# A minibinder against N-formylglutamate amidohydrolase

The starting design was an 81-residue helical minibinder set against N-formylglutamate amidohydrolase from Pseudomonadota. All structures and binding outcomes described here were computed, and none was measured by experiment.

Target sequence: MQLLPTASDHEALDYRPPERQTAPAVVASPHSGSVYPARFLAQTAVPLAALRRAEDAFVDELFAAAPGLGIPFLAARFPRSFVDANREPYELDPGMFEGPLPRPLNHRTTRVAAGLGMMPRVAASGEAIYRGRVPSEEIEHRLETCWRPYHTALSTLVEQTHRQFGTALLIDAHSMPSSASGVGPRERDHRVDIVLGDNHGESCAPDLVDSAERWFAAHGLKVQRNQPYAGGFTTQRYGRPGLNRHALQIEINRSLYMDEGRHHKLANAANIERIMTGFLEEIASQALAVLLPRPLAAE

Starting binder sequence: DAALKQYVFELVKKKKAENGGKEPDADDLKQIFIEFAKVFAEANGLNVPPLTEETKEDDYTPDTKRAYRAFLQFLRILLWQ

Computed backbone of the complex, before any changes:
Amino acid sequence: MQLLPTASDHEALDYRPPERQTAPAVVASPHSGSVYPARFLAQTAVPLAALRRAEDAFVDELFAAAPGLGIPFLAARFPRSFVDANREPYELDPGMFEGPLPRPLNHRTTRVAAGLGMMPRVAASGEAIYRGRVPSEEIEHRLETCWRPYHTALSTLVEQTHRQFGTALLIDAHSMPSSASGVGPRERDHRVDIVLGDNHGESCAPDLVDSAERWFAAHGLKVQRNQPYAGGFTTQRYGRPGLNRHALQIEINRSLYMDEGRHHKLANAANIERIMTGFLEEIASQALAVLLPRPLAAE
Amino acid sequence: DAALKQYVFELVKKKKAENGGKEPDADDLKQIFIEFAKVFAEANGLNVPPLTEETKEDDYTPDTKRAYRAFLQFLRILLWQ
């Protein structure tokens, strides 16, 4: 029998398989990528430091324990300012491009209007990323070299997990700017440490979301569900609980583990990594106990 | 301002509910911005002329552009996931 190479050998991807997969879970980090193509930087009107502010910096490191826990780990190497893997592939602003555009084009979304499509128009500051219009050939090139390899690898991991265990849980790992804190009903208690996104109960079994919330709360972290983030393209595409496929987005407040202005980890990053490692152990155990099909008792 | 940020989030949530759970589109965002601009102008002592769905971005006054940049800044917080 010949083992086939995985799609995750692709240069755009950082795939870290476990020695043996022991849990029905996969961790993905689509926004921690920091490998900036030179030709991208040649096109930009903003310095590299401004582009880096959009990164979910170090999230791939916070979840680095996943393979040692029997959980496949997949991260994008490409930065989200080059390709945002948490968007539909043709979710694009036509005004960014010169030359013929693909059809159909999903250009009337809120994300596109805000400059945050699959190829973002703006940096974190709101400044335009590009000096001028981008050749429209970049659309298919970036889809073929980044977006499609990422989603092919992720889809393959989710389906292989489901085939092996009868269920699959995708942990979609993100971080959020500290400015996302305070999106709640009470002015005094504005800090939010963790946002759990389950697409308003539609992408993940409630018992698992409850377990995740309890885990983070037990470690002194303030948790909200679906506010301000319920999930994105990833939770909608991969979260099908009726098909035993679950997706849970985790947004970690960057101020817990990094200096956002200086773009480096804080001492507390080690503590956050330990909490995420324990979370992966906990959710893997719960996924085995909760998500696996059980025969009904007596007929 | 935290209050203005929260107001944008509530306007988006309200529009989503009006759409039967469907995400707002670009036309919906223009309606939301029109409502936000009134409150932003009052809160900041600005003179933002009345806006309609027919008002083009090219015709925005400097005060209207300030309101629009603030609106987009707060909206992007919701969209960075």

The binder's first helix lay against the target around Ser179 and Val183. Its second helix and the preceding loop met target Arg108 and Thr110. The end of the third helix rested between target Ala114 and Pro228, and the tail, Trp80 and Gln81, reached target Arg80 and its surroundings. Each candidate was made from the running best and compared with it.

## L29Q

Binder Leu29, in the second helix, rested against target Thr110. The model suggested that replacing it with glutamine hindered recognition of the target. Gln29 still touched Thr110, so no lost contact explained the result, although a longer, polar side chain may have been harder to accommodate.

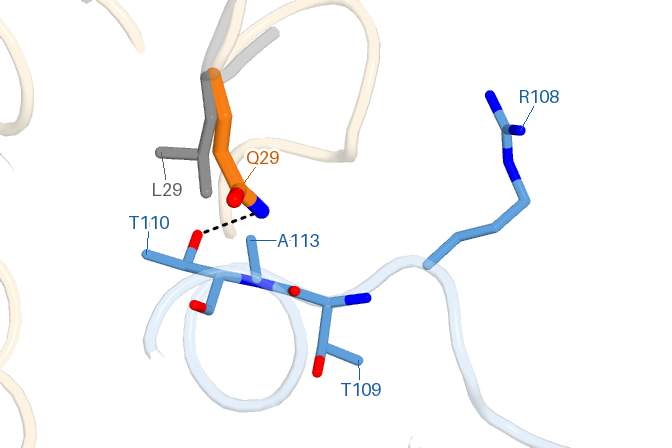
L29Q, with the old side chain in gray, the new one in orange, and target Arg108, Thr109, Thr110 and Ala113 in blue. Throughout, dashed lines are the polar contacts of just the one model drawn; the description keeps to bonds found in a majority of the models.

## P24D

Binder Pro24, in the loop before the second helix, hydrogen-bonded through its backbone to target Thr110. The predicted outcome of P24D was a complex of about the same stability. Asp24 only grazed Thr110, and contacts shifted elsewhere: binder Phe9 gained target Gly184 and Gln227, while binder Gln81 lost its bond to target Arg87. Gains and losses may have cancelled, and proline was kept.

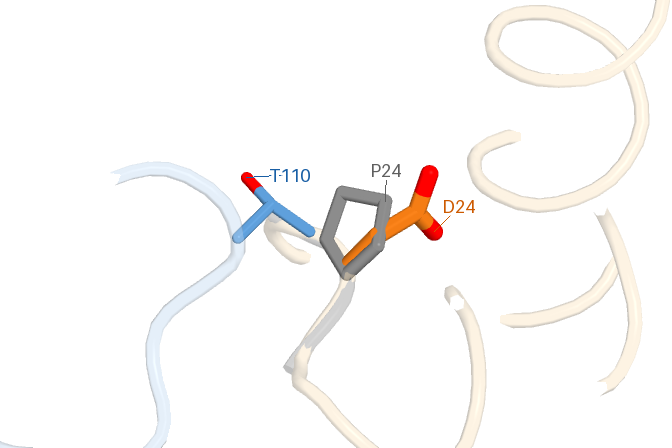
P24D beside target Thr110.

## L29Y

This candidate put tyrosine in place of binder Leu29, the neighbor of target Thr110. With L29Y, predicted binding went down. The ring still lay against Thr110, but binder Leu75 lost contact with target Ala114. A plausible reading is that extra bulk here held the nearby third helix away from the target.

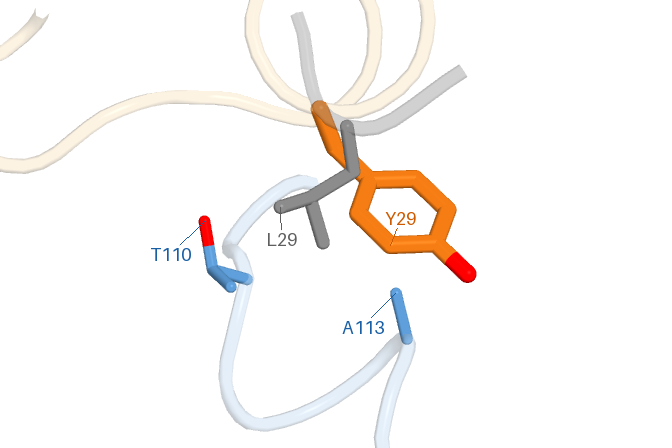
L29Y with target Thr110 and Ala113.

## T61S

Binder Thr61 sat in a loop and had no lasting contact with the target. According to the model, changing it to serine made little difference to recognition. Ser61 was equally detached, and a few packing contacts shifted elsewhere. A methyl group this far from the interface probably mattered little, and threonine stayed.

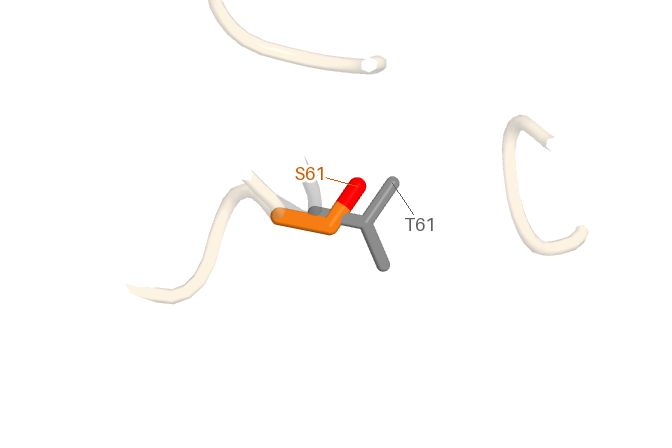
T61S, with no target residue near enough to be drawn.

## A26M

Binder Ala26, in the second helix, leaned on target Arg108, and their backbones shared a hydrogen bond. The computed outcome of A26M was essentially unchanged stability. Methionine touched target Arg108 and Ala113, but the backbone bond was gone. Added packing may have offset that loss, and the mutation was not carried forward.

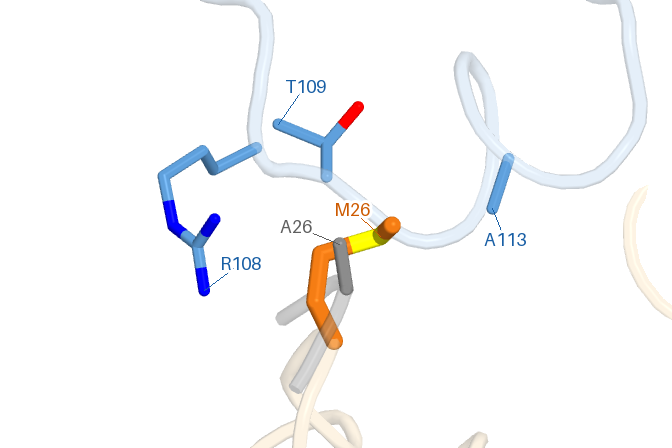
A26M near target Arg108, Thr109 and Ala113.

## Q6N

Binder Gln6, in the first helix, brushed the target loop from Gly182 to Gly184. When it was shortened to asparagine, predicted binding stayed put. Asn6 skimmed target Gly182, Val183 and Pro185, suggesting that one loosely engaged amide served as well as another. Glutamine was retained.

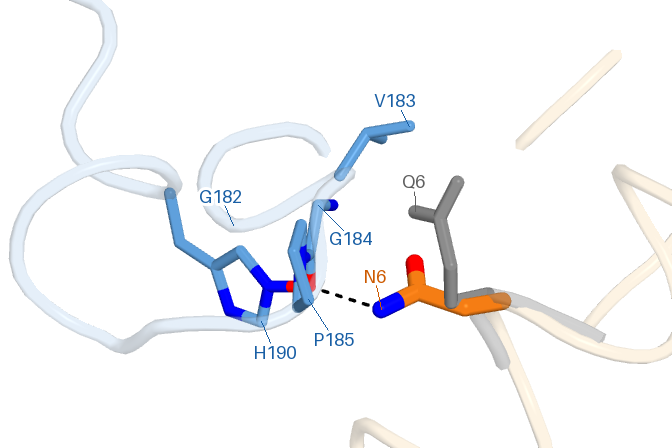
Q6N with target Gly182, Val183, Gly184, Pro185 and His190.

## D27N

Binder Asp27, in the second helix, formed a salt bridge with target Arg108. The model indicated that D27N hindered recognition. Asn27 kept no persistent contact with the target. Because asparagine is nearly the same size as aspartate but neutral, the loss most likely reflected the missing attraction to the arginine's positive charge.

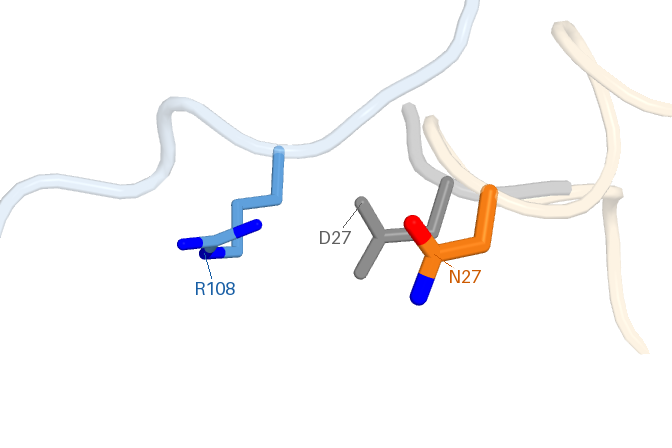
D27N and target Arg108.

## L78E

Binder Leu78, near the end of the third helix, sat against target Pro228. The predicted outcome of L78E was a less stable complex. Glutamate made only glancing contact with target Pro228 and Tyr229, and binder Ile77 came away from target Ser179. A carboxylate is costly to remove from water, and a proline ring probably offered it little in return.

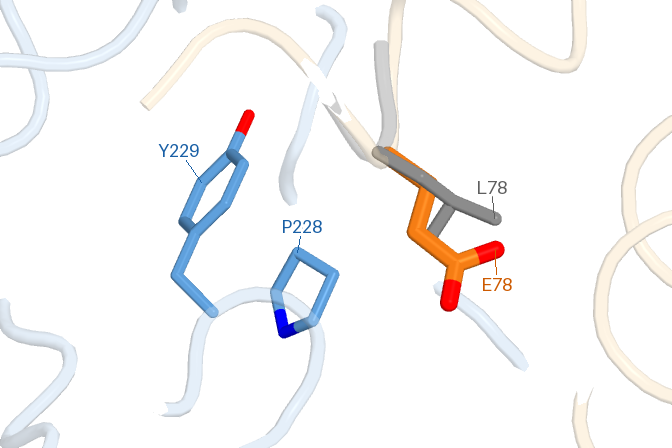
L78E beside target Pro228 and Tyr229.

## L29A

Binder Leu29, still resting on target Thr110, was next replaced with alanine. Predicted binding went up by a large margin, and this candidate became the running best. Ala29 scarcely reached Thr110, and no new contact accounted for the gain. Taken with the glutamine and tyrosine results, this suggested a crowded site where larger side chains touched the target at the expense of the overall fit. A contact in a structure is not necessarily a favorable one.

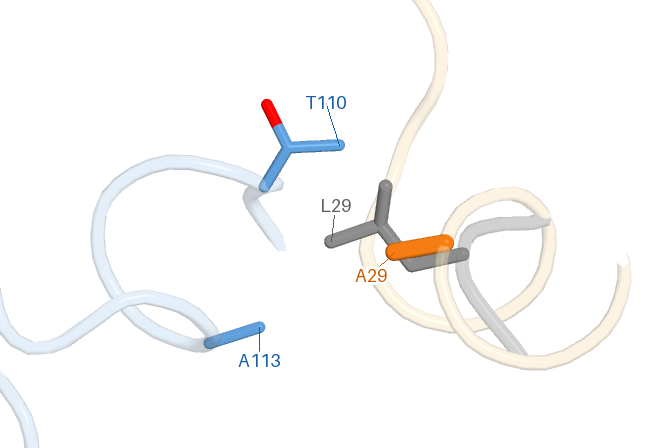
L29A with target Thr110 and Ala113.

## D25L

In the design now carrying L29A, binder Asp25 lay in the loop before the second helix, just within reach of target Arg108, Thr109 and Thr110. The model suggested that D25L severely hindered recognition. Leucine made the same faint contacts, so these did not explain the drop. Aspartate may have contributed longer-range attraction to Arg108, or capped the start of the binder's helix, as it often does in proteins.

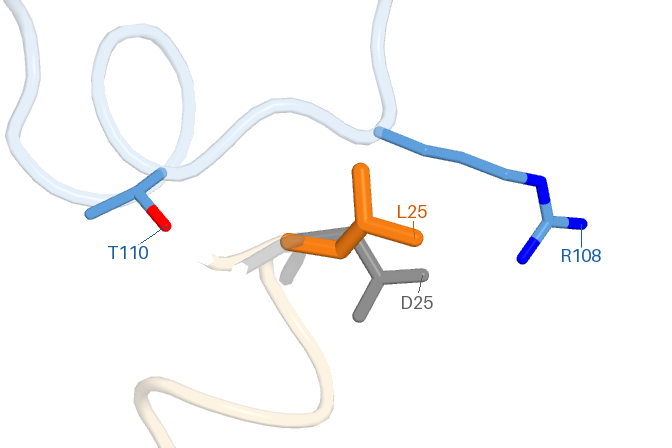
D25L near target Arg108 and Thr110.

## K5L

Binder Lys5, in the first helix, hydrogen-bonded to the backbone of target Ser179 and Ser181. The computed outcome of K5L was a more stable complex, and the mutation joined L29A in the running best. Leucine gave up those bonds and nestled against target Val183. Binder Phe9 also gained contact with target Gln227, while binder Ile77 lost target Ser179. Surface hydrogen bonds compete with water, so nonpolar contact with the valine may have been worth more.

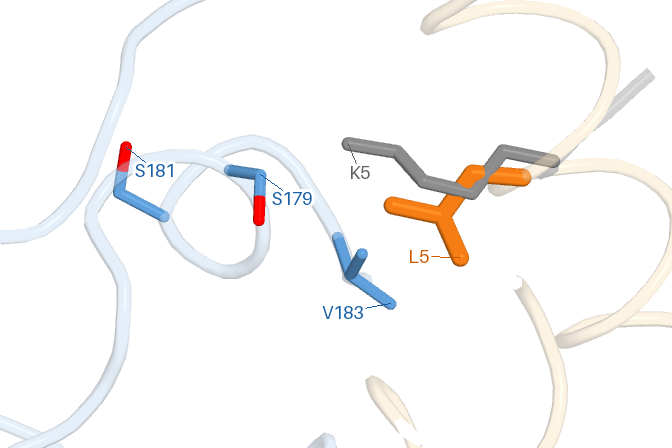
K5L with target Ser179, Ser181 and Val183.

## R76V

Binder Arg76, in the third helix, lay along target Ala114, Leu116 and Val122 and hydrogen-bonded to the Ala114 backbone. With R76V, predicted binding went down. Valine kept only the Leu116 contact. Its short, branched side chain apparently could not span this surface, and it had no donor to replace the hydrogen bond.

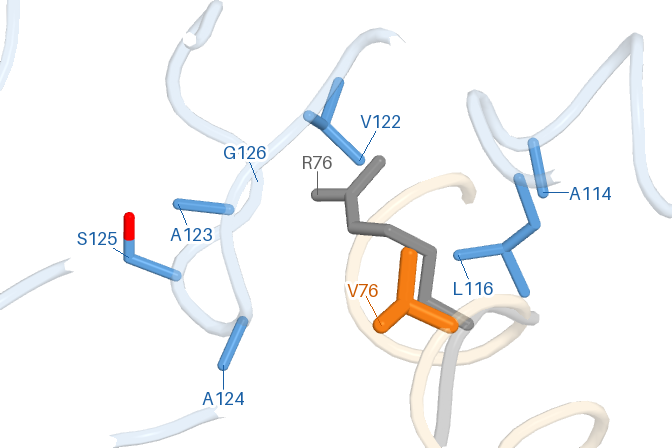
R76V with target Ala114, Leu116 and the stretch from Val122 to Gly126.

## W80A

In the running best, Trp80 of the binder's tail touched target Ala54, Ala124, Pro177, Tyr229 and Arg254. It hydrogen-bonded to target Asp56 and the Ser175 backbone, while its own backbone engaged target Arg80 and Arg87. In the model, W80A did not appreciably affect recognition.

Alanine retained only the backbone bond to Arg80, and binder Gln81 lost its bond to target Ala230. The contacts did not explain why so much could be removed at so little cost. Tryptophan stayed, but its many neighbors had been a poor guide to its predicted importance.

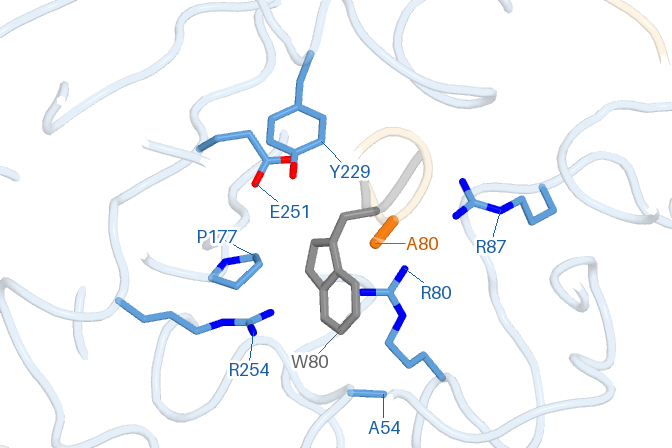
W80A among target Ala54, Arg80, Arg87, Pro177, Tyr229, Glu251 and Arg254.

## F9W

Binder Phe9, in the first helix, lay against target Val183, Gln227 and Pro228. The predicted outcome of F9W was a complex about as stable as before. Tryptophan kept Val183 and Gln227 and exchanged Pro228 for Gly184. Either aromatic ring seemed able to cover this patch, and phenylalanine remained.

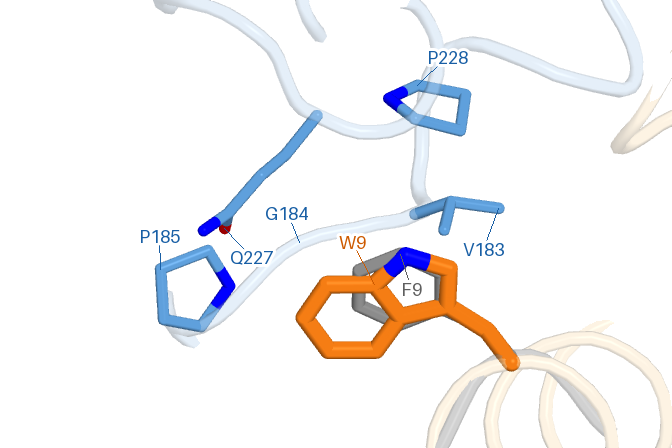
F9W with target Val183, Gly184, Pro185, Gln227 and Pro228.

## R76F

Phenylalanine was tried in place of binder Arg76, which bonded to the target's Ala114 backbone and also touched Leu116 and Val122. Predicted binding fell. The ring contacted target Leu116, Val122, Ala123 and Ala124 but left Ala114, and binder Gln81 lost its backbone bonds to target Arg80 and Arg87. Since both a small and a large nonpolar replacement fared worse, arginine's advantage probably lay in reaching and bonding to Ala114.

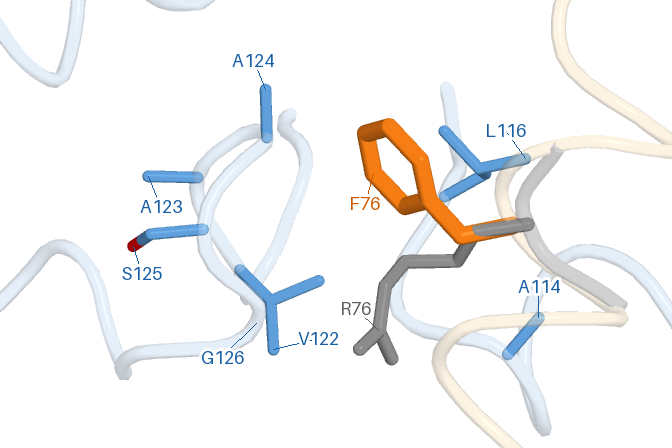
R76F with target Ala114, Leu116 and the stretch from Val122 to Gly126.

## Q81T

The binder's C-terminal Gln81 rested on target Tyr229 and Gly231. It hydrogen-bonded to target Gln249 and the backbone of Ala230 and Gly231, and its own backbone bonded to target Arg80 and Arg87. The model suggested that Q81T left recognition much as it was. Threonine touched Tyr229, Gly231 and Gln249, bonded to Arg87, and made backbone bonds to target Asn86 and His174. One polar network appeared to substitute for another, and glutamine was kept.

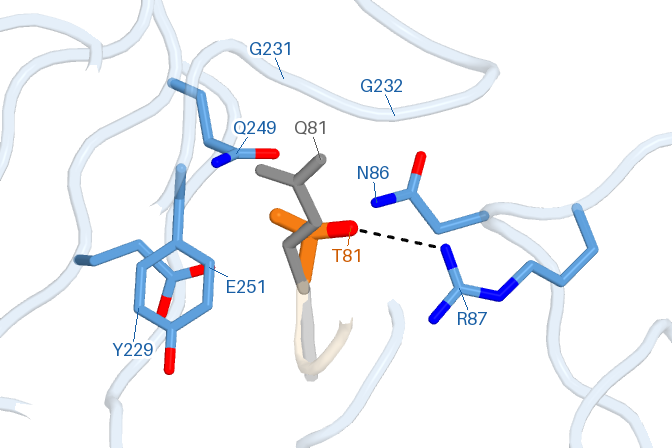
Q81T among target Asn86, Arg87, Tyr229, Gly231, Gly232, Gln249 and Glu251.

## The design carrying K5L and L29A

The best design overall combined K5L and L29A. Its predicted binding was far better than that of the starting design, and its interface was modelled with confidence.

Final binder sequence: DAALLQYVFELVKKKKAENGGKEPDADDAKQIFIEFAKVFAEANGLNVPPLTEETKEDDYTPDTKRAYRAFLQFLRILLWQ

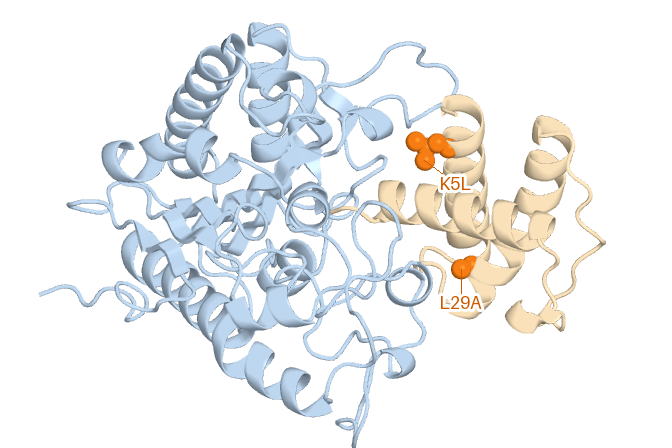
The whole final complex, with the target in pale blue, the binder in pale orange, and the side chains changed by K5L and L29A as orange spheres.

## What the predictions favored

Against this target, the predictions favored a small side chain at binder position 29, opposite target Thr110, and a nonpolar leucine at position 5, against target Val183. Near target Arg108 they preferred aspartate at binder positions 25 and 27, the latter forming a salt bridge. In the binder's third helix they favored arginine at 76, which reached the target's Ala114 backbone, and leucine over glutamate at 78.

Binder positions 6, 9, 24, 26, 61, 80 and 81 each tolerated the one substitution tried, even in the closely surrounded tail. The changes to avoid were larger side chains at 29, loss of the aspartate at 25 or 27, nonpolar replacements at 76, and a negative charge at 78.